# Reshaping a minibinder against bacterial thioredoxin

A tryptophan in a surface loop, with phenylalanines for neighbours, marks the site on bacterial thioredoxin that a three-helix, 75-residue minibinder is modelled to cover. Every structure and change in binding described here is computed rather than measured.

Target sequence: MEHLTLDTFKTKVFDFENSKEWKFEGDKPCIIDFYADWCGPCKMVAPILEELSKEYDGKVDIYKIDTEKEQELAGVFGIRSIPSILFVPMNAQPQMAAGALPKNAFEQAIKEVLSVEK

Starting binder: NLYSKYSNNFMSKESLEIYRMSKKYMRLREAKFGPMSEELKKAFWRFVRKNFDRLYEYAKNGDFEELFRLLEKFQ

Co-folded model of the target and the binder:
């Protein structure tokens, strides 16, 4: 799974320095996992996202952001707890979930928030 | 209910305003005291994250003087 930096987030997701309103830059819905290596629940989410990345290949992009390395990016989003999972649809405001999710919750969000069928 | 746990204020106008004012604070501080180390920058963004709900409320209410005053409490 691809890790986003401040710069790649701006090109692939949202150029928050040049836009006053949300405008998704991607061509597919995506999921973004805000994590840290010290975070136990984050480690439970990682293998689930690896499975989903394979199952939804070409339909949903799945990214990770290391909040210890990307403090500015985490600051922009007000990330106070991890994991935090961002669901980014094509044509609506993104939605953030705080905390680890089981696989079936991800699958429900992919269907209902991202409008993607398996 | 899955959607009752979700927030839709991600990258809102208020969040972007906090970001812009945070960058303004950093520029002013660097003009006075020279470049911030990477460790100091990380500490600053952790401070912003810790105080985000209060900063957000100020931005939401248009209280930008109070917002900036809170940023100035860093150090």
């Amino acid at each position: 799974m691809e890790h986003l930096t401040l710069d790649t987030f701006k090109t692939k997701v949202f150029d928050f320095e040049n836009s006053k309103e949300w405008k998704f830059e991607g061509d597919k819905p995506c999921i973004i996992d805000f994590y840290a290596d010290w975070c136990g629940p984050c480690k439970m989410v990682a293998p689930i996202l690896e499975e989903l990345s394979k199952e939804y290949d070409g339909k949903v992009d799945i990214y990770k952001i290391d909040t210890e390395k990307e403090q500015e990016l985490a600051g922009v989003f007000g990330i106070r707890s991890i994991p935090s999972i961002l669901f980014v649809p094509m044509n609506a405001q993104p939605q953030m979930a705080a905390g680890a999710l089981p696989k079936n919750a991800f699958e429900q969000a992919i269907k209902e928030v991202l409008s993607v069928e398996k | 209910n899955l959607y009752s746990k979700y927030s839709n204020n991600f990258m809102s106008k208020e969040s972007l305003e906090i970001y812009r004012m945070s960058k303004k604070y950093m520029r002013l501080r660097e003009a006075k005291f020279g470049p911030m180390s990477e460790e100091l920058k990380k500490a600053f963004w952790r401070f912003v994250r810790k105080n985000f709900d209060r900063l957000y409320e100020y931005a939401k209410n248009g209280d930008f003087e109070e917002l900036f005053r809170l940023l100035e409490k860093f150090q």

The binder's first helix and following loop lie along the target's strand around Met96. Its second helix meets the target's Phe14, Val76 and Glu72, and its third runs from the target's Gln71 to Arg80. Each variant alters the running best, initially the starting binder.

## 1. Positions 3, 16, 19 and 49

The replacements p.Tyr3His, p.Leu16Phe, p.Tyr19Arg and p.Arg49Tyr come first, and predicted binding worsens greatly. In helix 1, His3 loses tyrosine's hold on the target's Glu112 and Val113. In helix 2, Phe16 adds the target's Lys20, while Arg19 turns hydrogen bonds to its Glu17 and Glu72 into salt bridges. In helix 3, Tyr49 drops the hydrogen bond to the target's Gln71. No single replacement can be blamed.

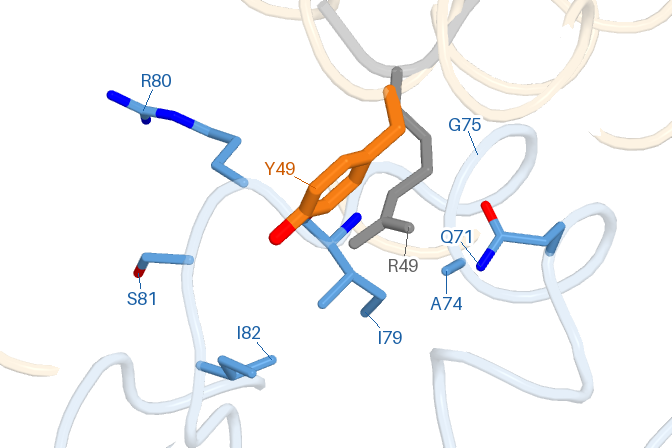
The p.Arg49Tyr replacement near target Gln71, Ile79 and Arg80, with the old side chain gray, the new one orange and target residues blue. The close-ups each come from a single predicted structure, whose polar contacts are dashed; the text counts only contacts that most of the models share.

## 2. Positions 5, 19, 23 and 49

With p.Lys5Arg, p.Tyr19Ile, p.Lys23Arg and p.Arg49Gln, estimated affinity is far below that of the running best. Arg5 gains a hydrogen bond to the backbone of target Ala98, and Arg23 a salt bridge to target Glu17. However, Ile19 cannot make tyrosine's hydrogen bonds, and the shorter Gln49 misses target Gln71. These losses may outweigh the gains.

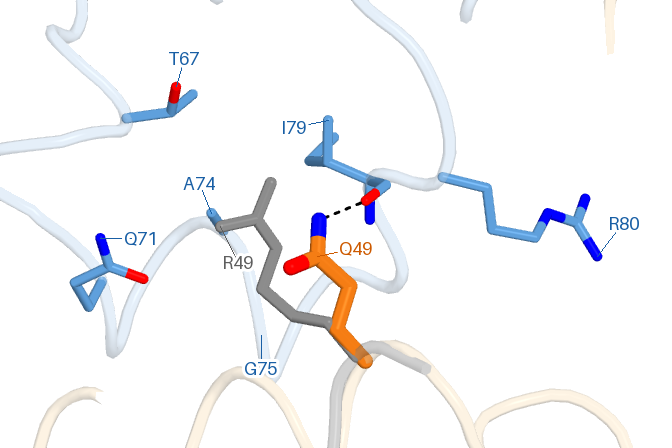
The p.Arg49Gln replacement near target Gln71, Gly75 and Ile79.

## 3. Positions 6 and 8

Probably, p.Tyr6Asp and p.Asn8Tyr leave predicted binding about as tight as before. Asp6 gives up tyrosine's packing against the target's Phe87 and strand around Met96, while Tyr8, in the loop, only grazes target Pro94. The contacts do not explain why this costs so little.

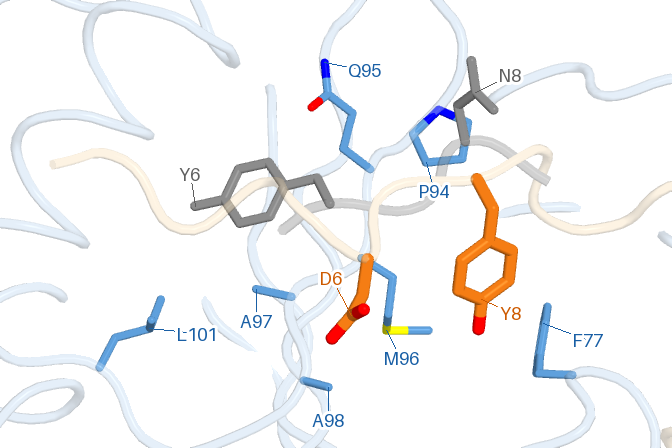
The p.Tyr6Asp and p.Asn8Tyr replacements near target Pro94, Met96 and Ala97.

## 4. Position 7

Applied to the binder's loop, p.Ser7Phe is predicted to be neutral. Serine's backbone hydrogen bond to target Met96 gives way to ring packing against the target's Phe87, Gln95, Ala97 and Val113. Binder Tyr6 loses Phe87, suggesting that one ring merely substitutes for another.

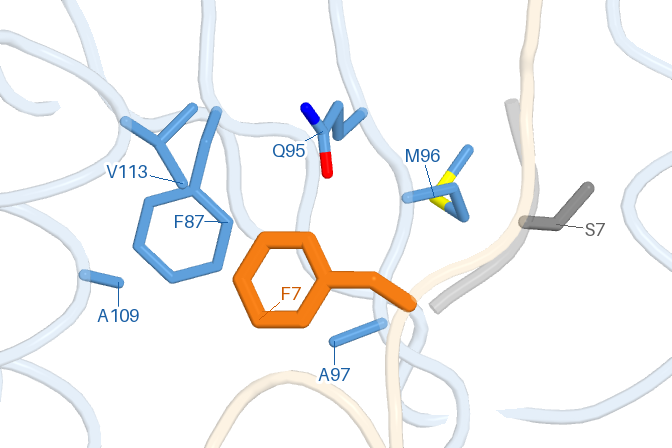
The p.Ser7Phe replacement near target Phe87, Ala97 and Val113, with the old binder laid onto the new pose.

## 5. Position 2

Here p.Leu2Trp keeps modelled binding steady. Leucine rests on the target's helix at Gln108 and Ala109; tryptophan shifts to Ala105 and Gln108, hydrogen-bonding to the latter. The trade appears even, so the running best keeps leucine.

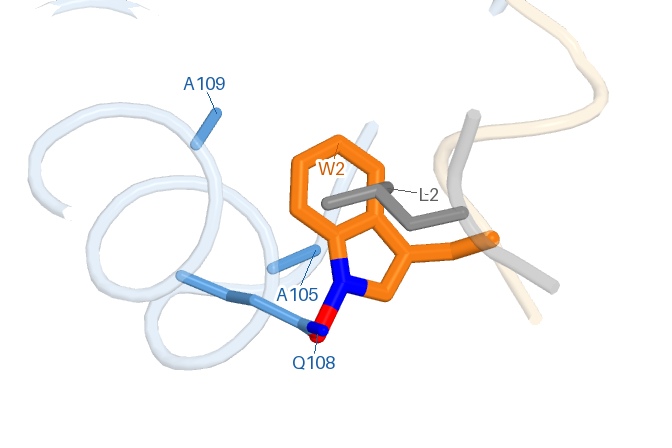
The p.Leu2Trp replacement near target Ala105, Gln108 and Ala109.

## 6. Positions 6 and 16

The binder is changed by p.Tyr6Trp and p.Leu16Met, with no net effect predicted. The larger Trp6 trades the target's Gln95 for Leu101 and Ala109, and Met16 extends from the target's Phe14 to its Phe16. Broader hydrophobic contact does not automatically pay.

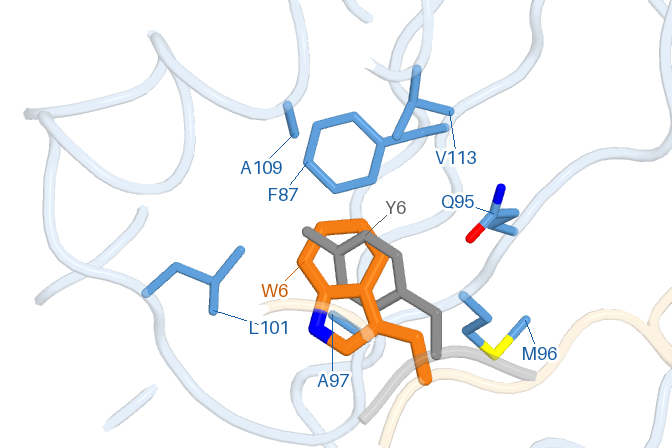
The p.Tyr6Trp replacement near target Phe87, Leu101 and Ala109.

## 7. Positions 10 and 49

For p.Phe10Tyr with p.Arg49Val, computed binding holds. In the loop, Tyr10 keeps the target's Phe77 and Met96 but loses Trp22, Leu86 and Pro94. Val49 lacks arginine's hydrogen bonds to the target's Gln71 and Ile79 backbone, resting on Ala74 and Arg80 instead. The contacts leave this tolerance unexplained.

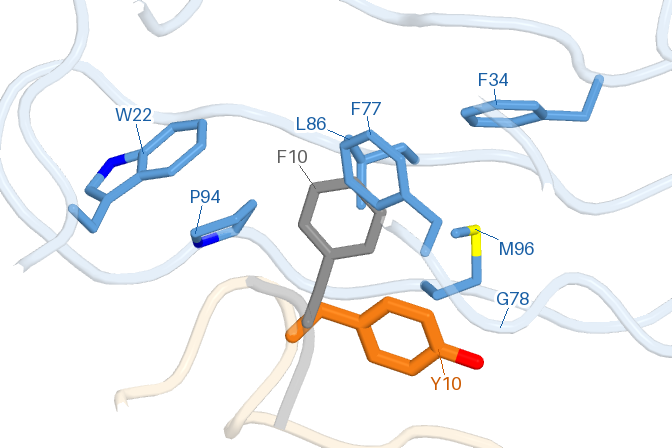
The p.Phe10Tyr replacement near target Trp22, Phe77 and Met96.

## 8. Positions 9 and 15

With p.Asn9Gln and p.Ser15Thr, estimated affinity is higher than that of the running best. Asn9 has no stable partner, whereas the longer glutamine hydrogen-bonds from the loop to target Arg80. Thr15, like serine, only brushes target Val76. Helix 1 also resettles, bringing binder Tyr3 onto the target's Phe87 and Met96. Either the bond or the shift may help. Both replacements are carried forward.

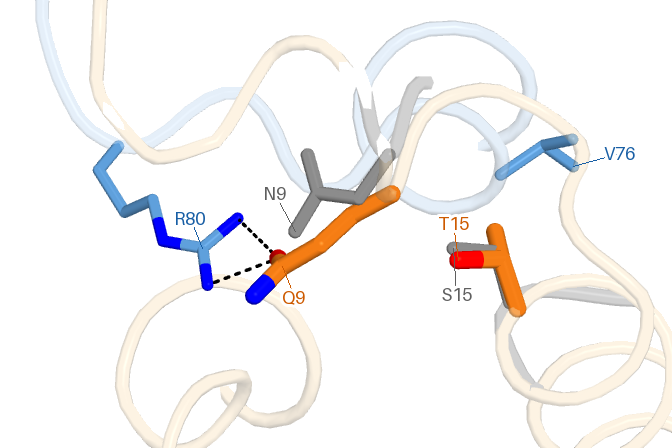
The p.Asn9Gln and p.Ser15Thr replacements near target Val76 and Arg80.

## 9. Positions 2, 6, 9 and 11

Together, p.Leu2Phe, p.Tyr6Phe, p.Gln9Asn and p.Met11Phe probably leave modelled binding just as tight. Asn9 loses the bond to target Arg80, and Phe11 covers less of the target's aromatic patch than flexible methionine. Phe2 moves from target Leu101 to the helix around Ala109, and Phe6 from target Arg80 to Phe87, perhaps compensating.

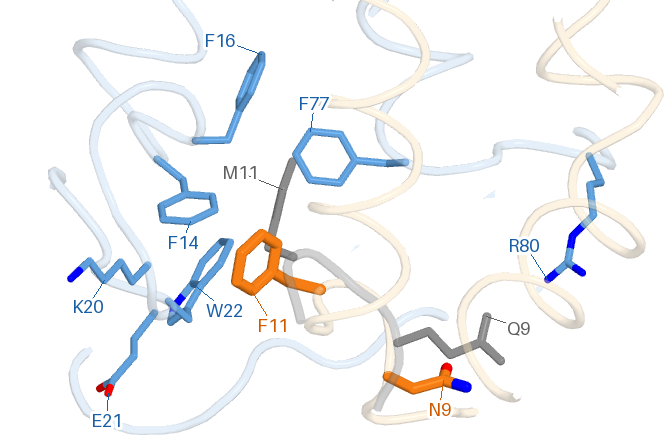
The p.Met11Phe and p.Gln9Asn replacements near target Phe14, Trp22, Phe77 and Arg80.

## 10. Positions 6 and 9

On their own, p.Tyr6Phe and p.Gln9Asn are predicted to be detrimental. Both positions again leave target Arg80, and Phe6 settles on target Phe87 while binder Tyr3 leaves it. The comparison suggests that the previous variant's other replacements offset a real cost, although this pair's separate effects remain unknown.

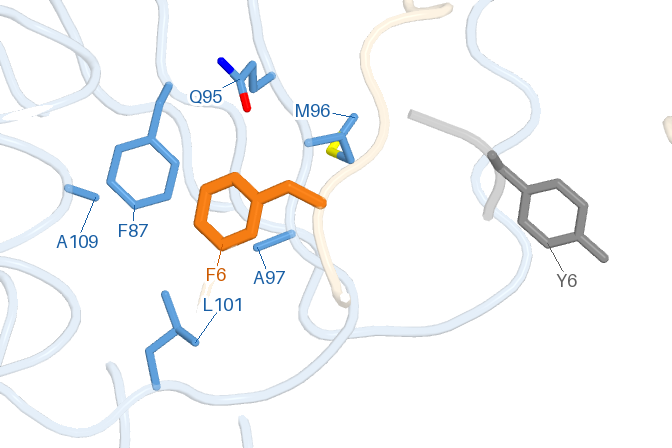
The p.Tyr6Phe replacement near target Phe87, Ala97 and Ala109, with the old binder laid onto the new pose.

## 11. Position 12

Here p.Ser12Ile raises predicted binding. Serine, at the start of helix 2, makes no lasting contact, while isoleucine packs against the target's Trp22, Phe77 and Pro94. Covering these nonpolar surfaces with a branched hydrocarbon plausibly explains the gain, though helix 1 also adjusts. This isolated replacement joins the running best.

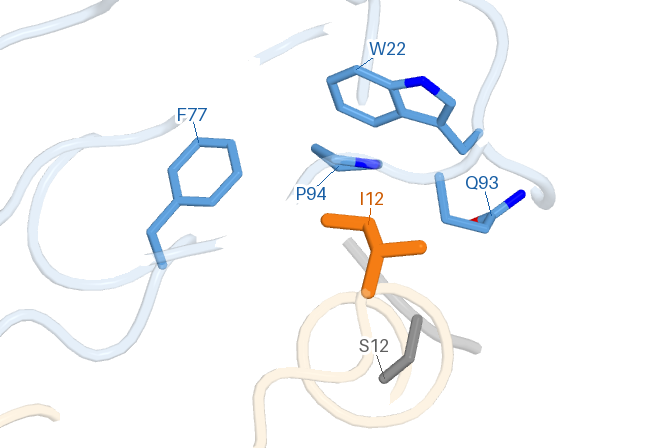
The p.Ser12Ile replacement near target Trp22, Phe77 and Pro94.

## 12. Positions 33 and 42

Next come p.Phe33Tyr and p.Lys42Ala, and no net change in binding is computed. Position 33, in helix 2, stays off the target. In helix 3, alanine still touches target Gln71, so lysine's length and charge seem dispensable.

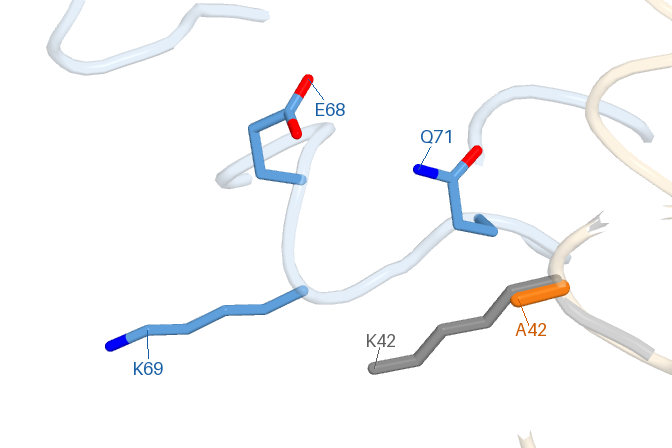
The p.Lys42Ala replacement near target Glu68, Lys69 and Gln71.

## 13. Positions 7 and 15

Under p.Ser7Gly and p.Thr15Met, predicted binding holds. Gly7 sheds a marginal contact with the target's strand, while Met15 reaches the target's Phe14, Val76 and Phe77, where threonine only brushes Val76. Binder Leu2 loses contacts with the target's helix, possibly cancelling a gain. Neither replacement is kept.

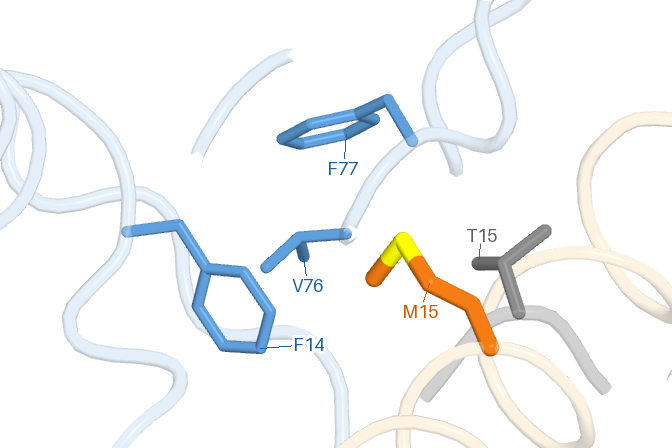
The p.Thr15Met replacement near target Phe14, Val76 and Phe77.

## 14. Positions 10, 16, 52 and 53

The variant with p.Phe10Asp, p.Leu16Asp, p.Phe52Met and p.Asp53Leu has far lower estimated affinity than the running best. It cannot be placed reliably on the target, so its contacts are unknown. Charges replace side chains that lie on the target's Phe77 and Phe14, the ring on target Gly78 goes, and leucine cannot form aspartate's salt bridge to target Arg80. Any of these could contribute.

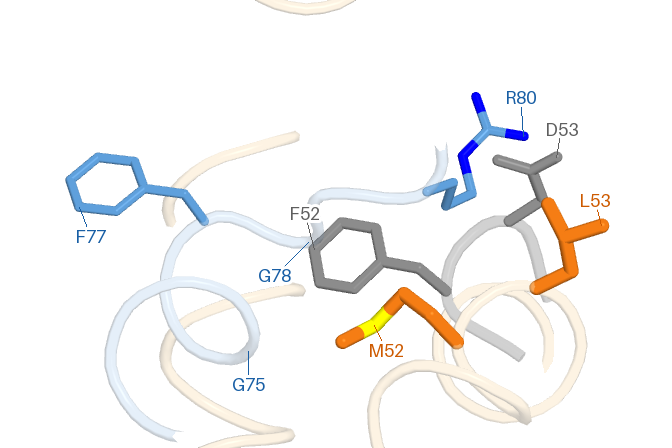
The p.Phe52Met and p.Asp53Leu replacements near target Gly78 and Arg80.

## 15. Positions 42 and 49

Probably, p.Lys42Glu and p.Arg49Tyr leave the modelled binder holding much less tightly. Glu42 nearly loses target Gln71. Tyr49 abandons the target's Gln71, Ala74 and Gly75 for Ile79 and Arg80, hydrogen-bonding to the Arg80 backbone. Both changes thus loosen contact with the same target helix.

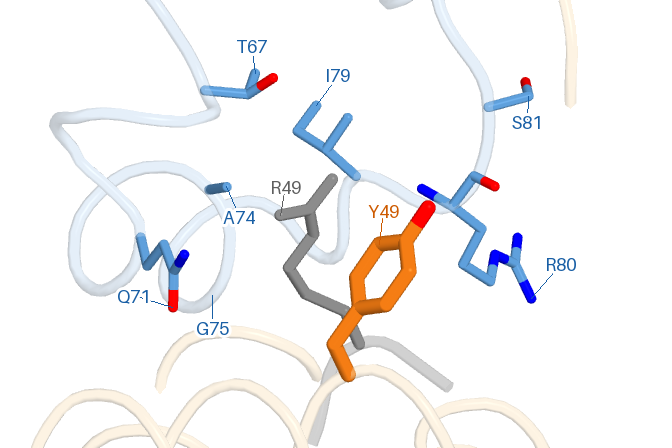
The p.Arg49Tyr replacement near target Gln71, Ile79 and Arg80.

## 16. Position 49

Applied alone, p.Arg49Tyr is predicted to be strongly detrimental, so it suffices for a large loss. The ring lies on the target's Ile79 and Arg80 without arginine's hydrogen bonds, and binder Phe10 loses the target's Phe77 and Leu86. Since valine is tolerated earlier without those bonds, the ring's bulk may be part of the problem.

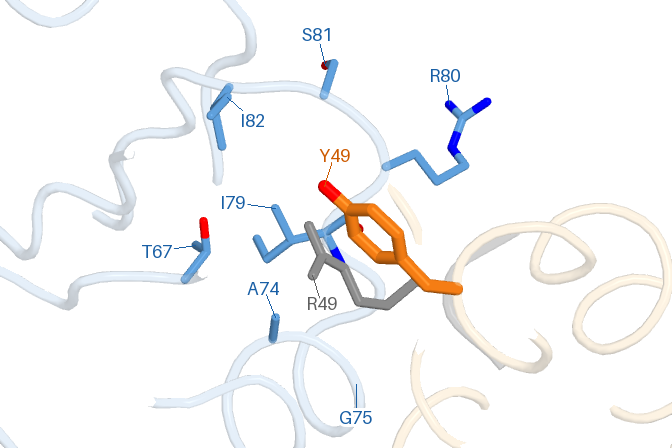
The p.Arg49Tyr replacement near target Gly75, Ile79 and Arg80.

## 17. Positions 10, 15, 25 and 40

Here p.Phe10Ile, p.Thr15Met, p.Tyr25Arg and p.Leu40Glu raise computed binding. The smaller Ile10 leaves the target's Phe77 and Leu86 to lie along Pro94, Gln95 and Met96, while Met15 covers target Val76 and Phe77. Arg25 and Glu40, in helices 2 and 3, have no steady target partner. The nonpolar pair may share the surface better, but no replacement is isolated. All four are carried forward.

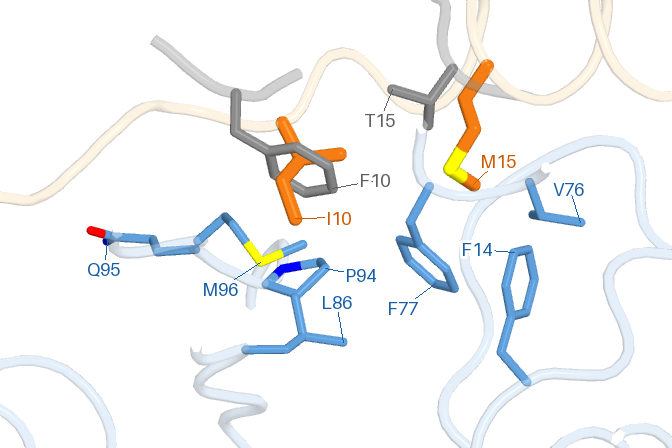
The p.Phe10Ile and p.Thr15Met replacements near target Val76, Phe77, Pro94 and Met96.

## 18. Positions 12, 16, 20 and 49

The binder receives p.Ile12Leu, p.Leu16Met, p.Arg20Ser and p.Arg49Met, and severe impairment is predicted. Leu12 keeps isoleucine's partners, but Met16 loses target Lys20, and Ser20 loses arginine's hydrogen bond to the backbone of target Ser19. Met49 retains packing on the target's Ala74 and Gly75 but neither hydrogen bond. The combined polar losses may be responsible.

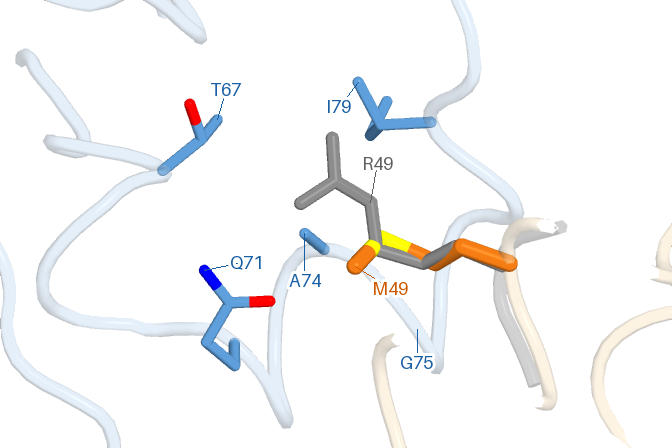
The p.Arg49Met replacement near target Gln71, Ala74 and Gly75.

## 19. Positions 49 and 52

For p.Arg49Leu with p.Phe52Leu, predicted binding worsens. Leu49 trades hydrogen bonds for packing along the target's Gly78 to Arg80, while Leu52 keeps target Gly78 and adds Arg80. Binder Arg46 also leaves target Gln71, so helix 3 may be less well seated.

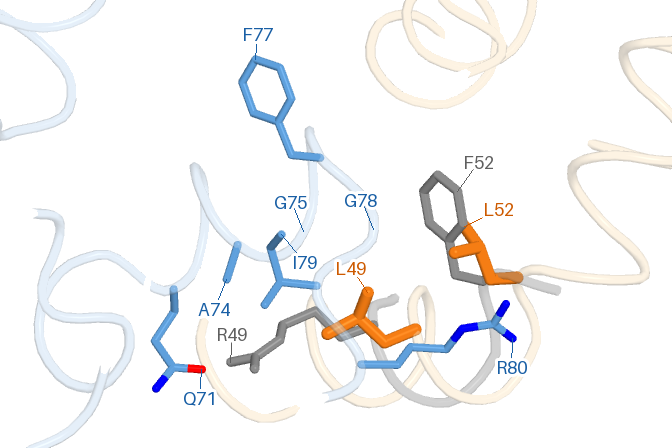
The p.Arg49Leu and p.Phe52Leu replacements near target Gln71, Gly78 and Arg80.

## What this target wants

The overall best is variant 17, carrying p.Asn9Gln, p.Phe10Ile, p.Ser12Ile, p.Ser15Met, p.Tyr25Arg and p.Leu40Glu. Its interface is confidently modelled, and its predicted binding far exceeds the starting binder's.

Final binder: NLYSKYSNQIMIKEMLEIYRMSKKRMRLREAKFGPMSEEEKKAFWRFVRKNFDRLYEYAKNGDFEELFRLLEKFQ

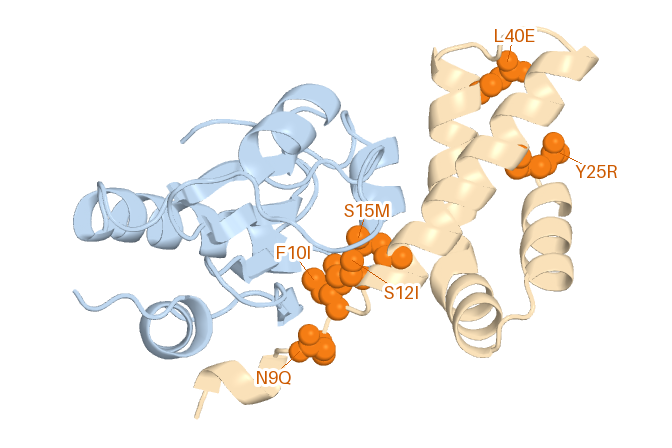
The final complex, with the target pale blue, the binder pale orange and side chains that differ from the start as orange spheres.

The predictions favor nonpolar side chains at binder positions 10, 12, 15 and 16, covering the target's Phe14, Trp22, Phe77 and Pro94. Ile12 has the clearest individual support. Gln9 arrives with a gain, although its bond to target Arg80 is absent from the final model. Helix 1 tolerates varied side chains, and extra bulk there brings no predicted advantage.

Around that patch, the predictions favor keeping the binder's polar anchors: Tyr19 and Lys23 against target Glu72, Arg20 against the Ser19 backbone, and Asp53 against Arg80, though none is tested alone. At binder position 49 they favor arginine, which spans the target's Gln71 and Ile79 backbone; only the variant with valine holds level without it. They argue against tyrosine there and, less conclusively, against acidic residues facing the target's aromatic patch.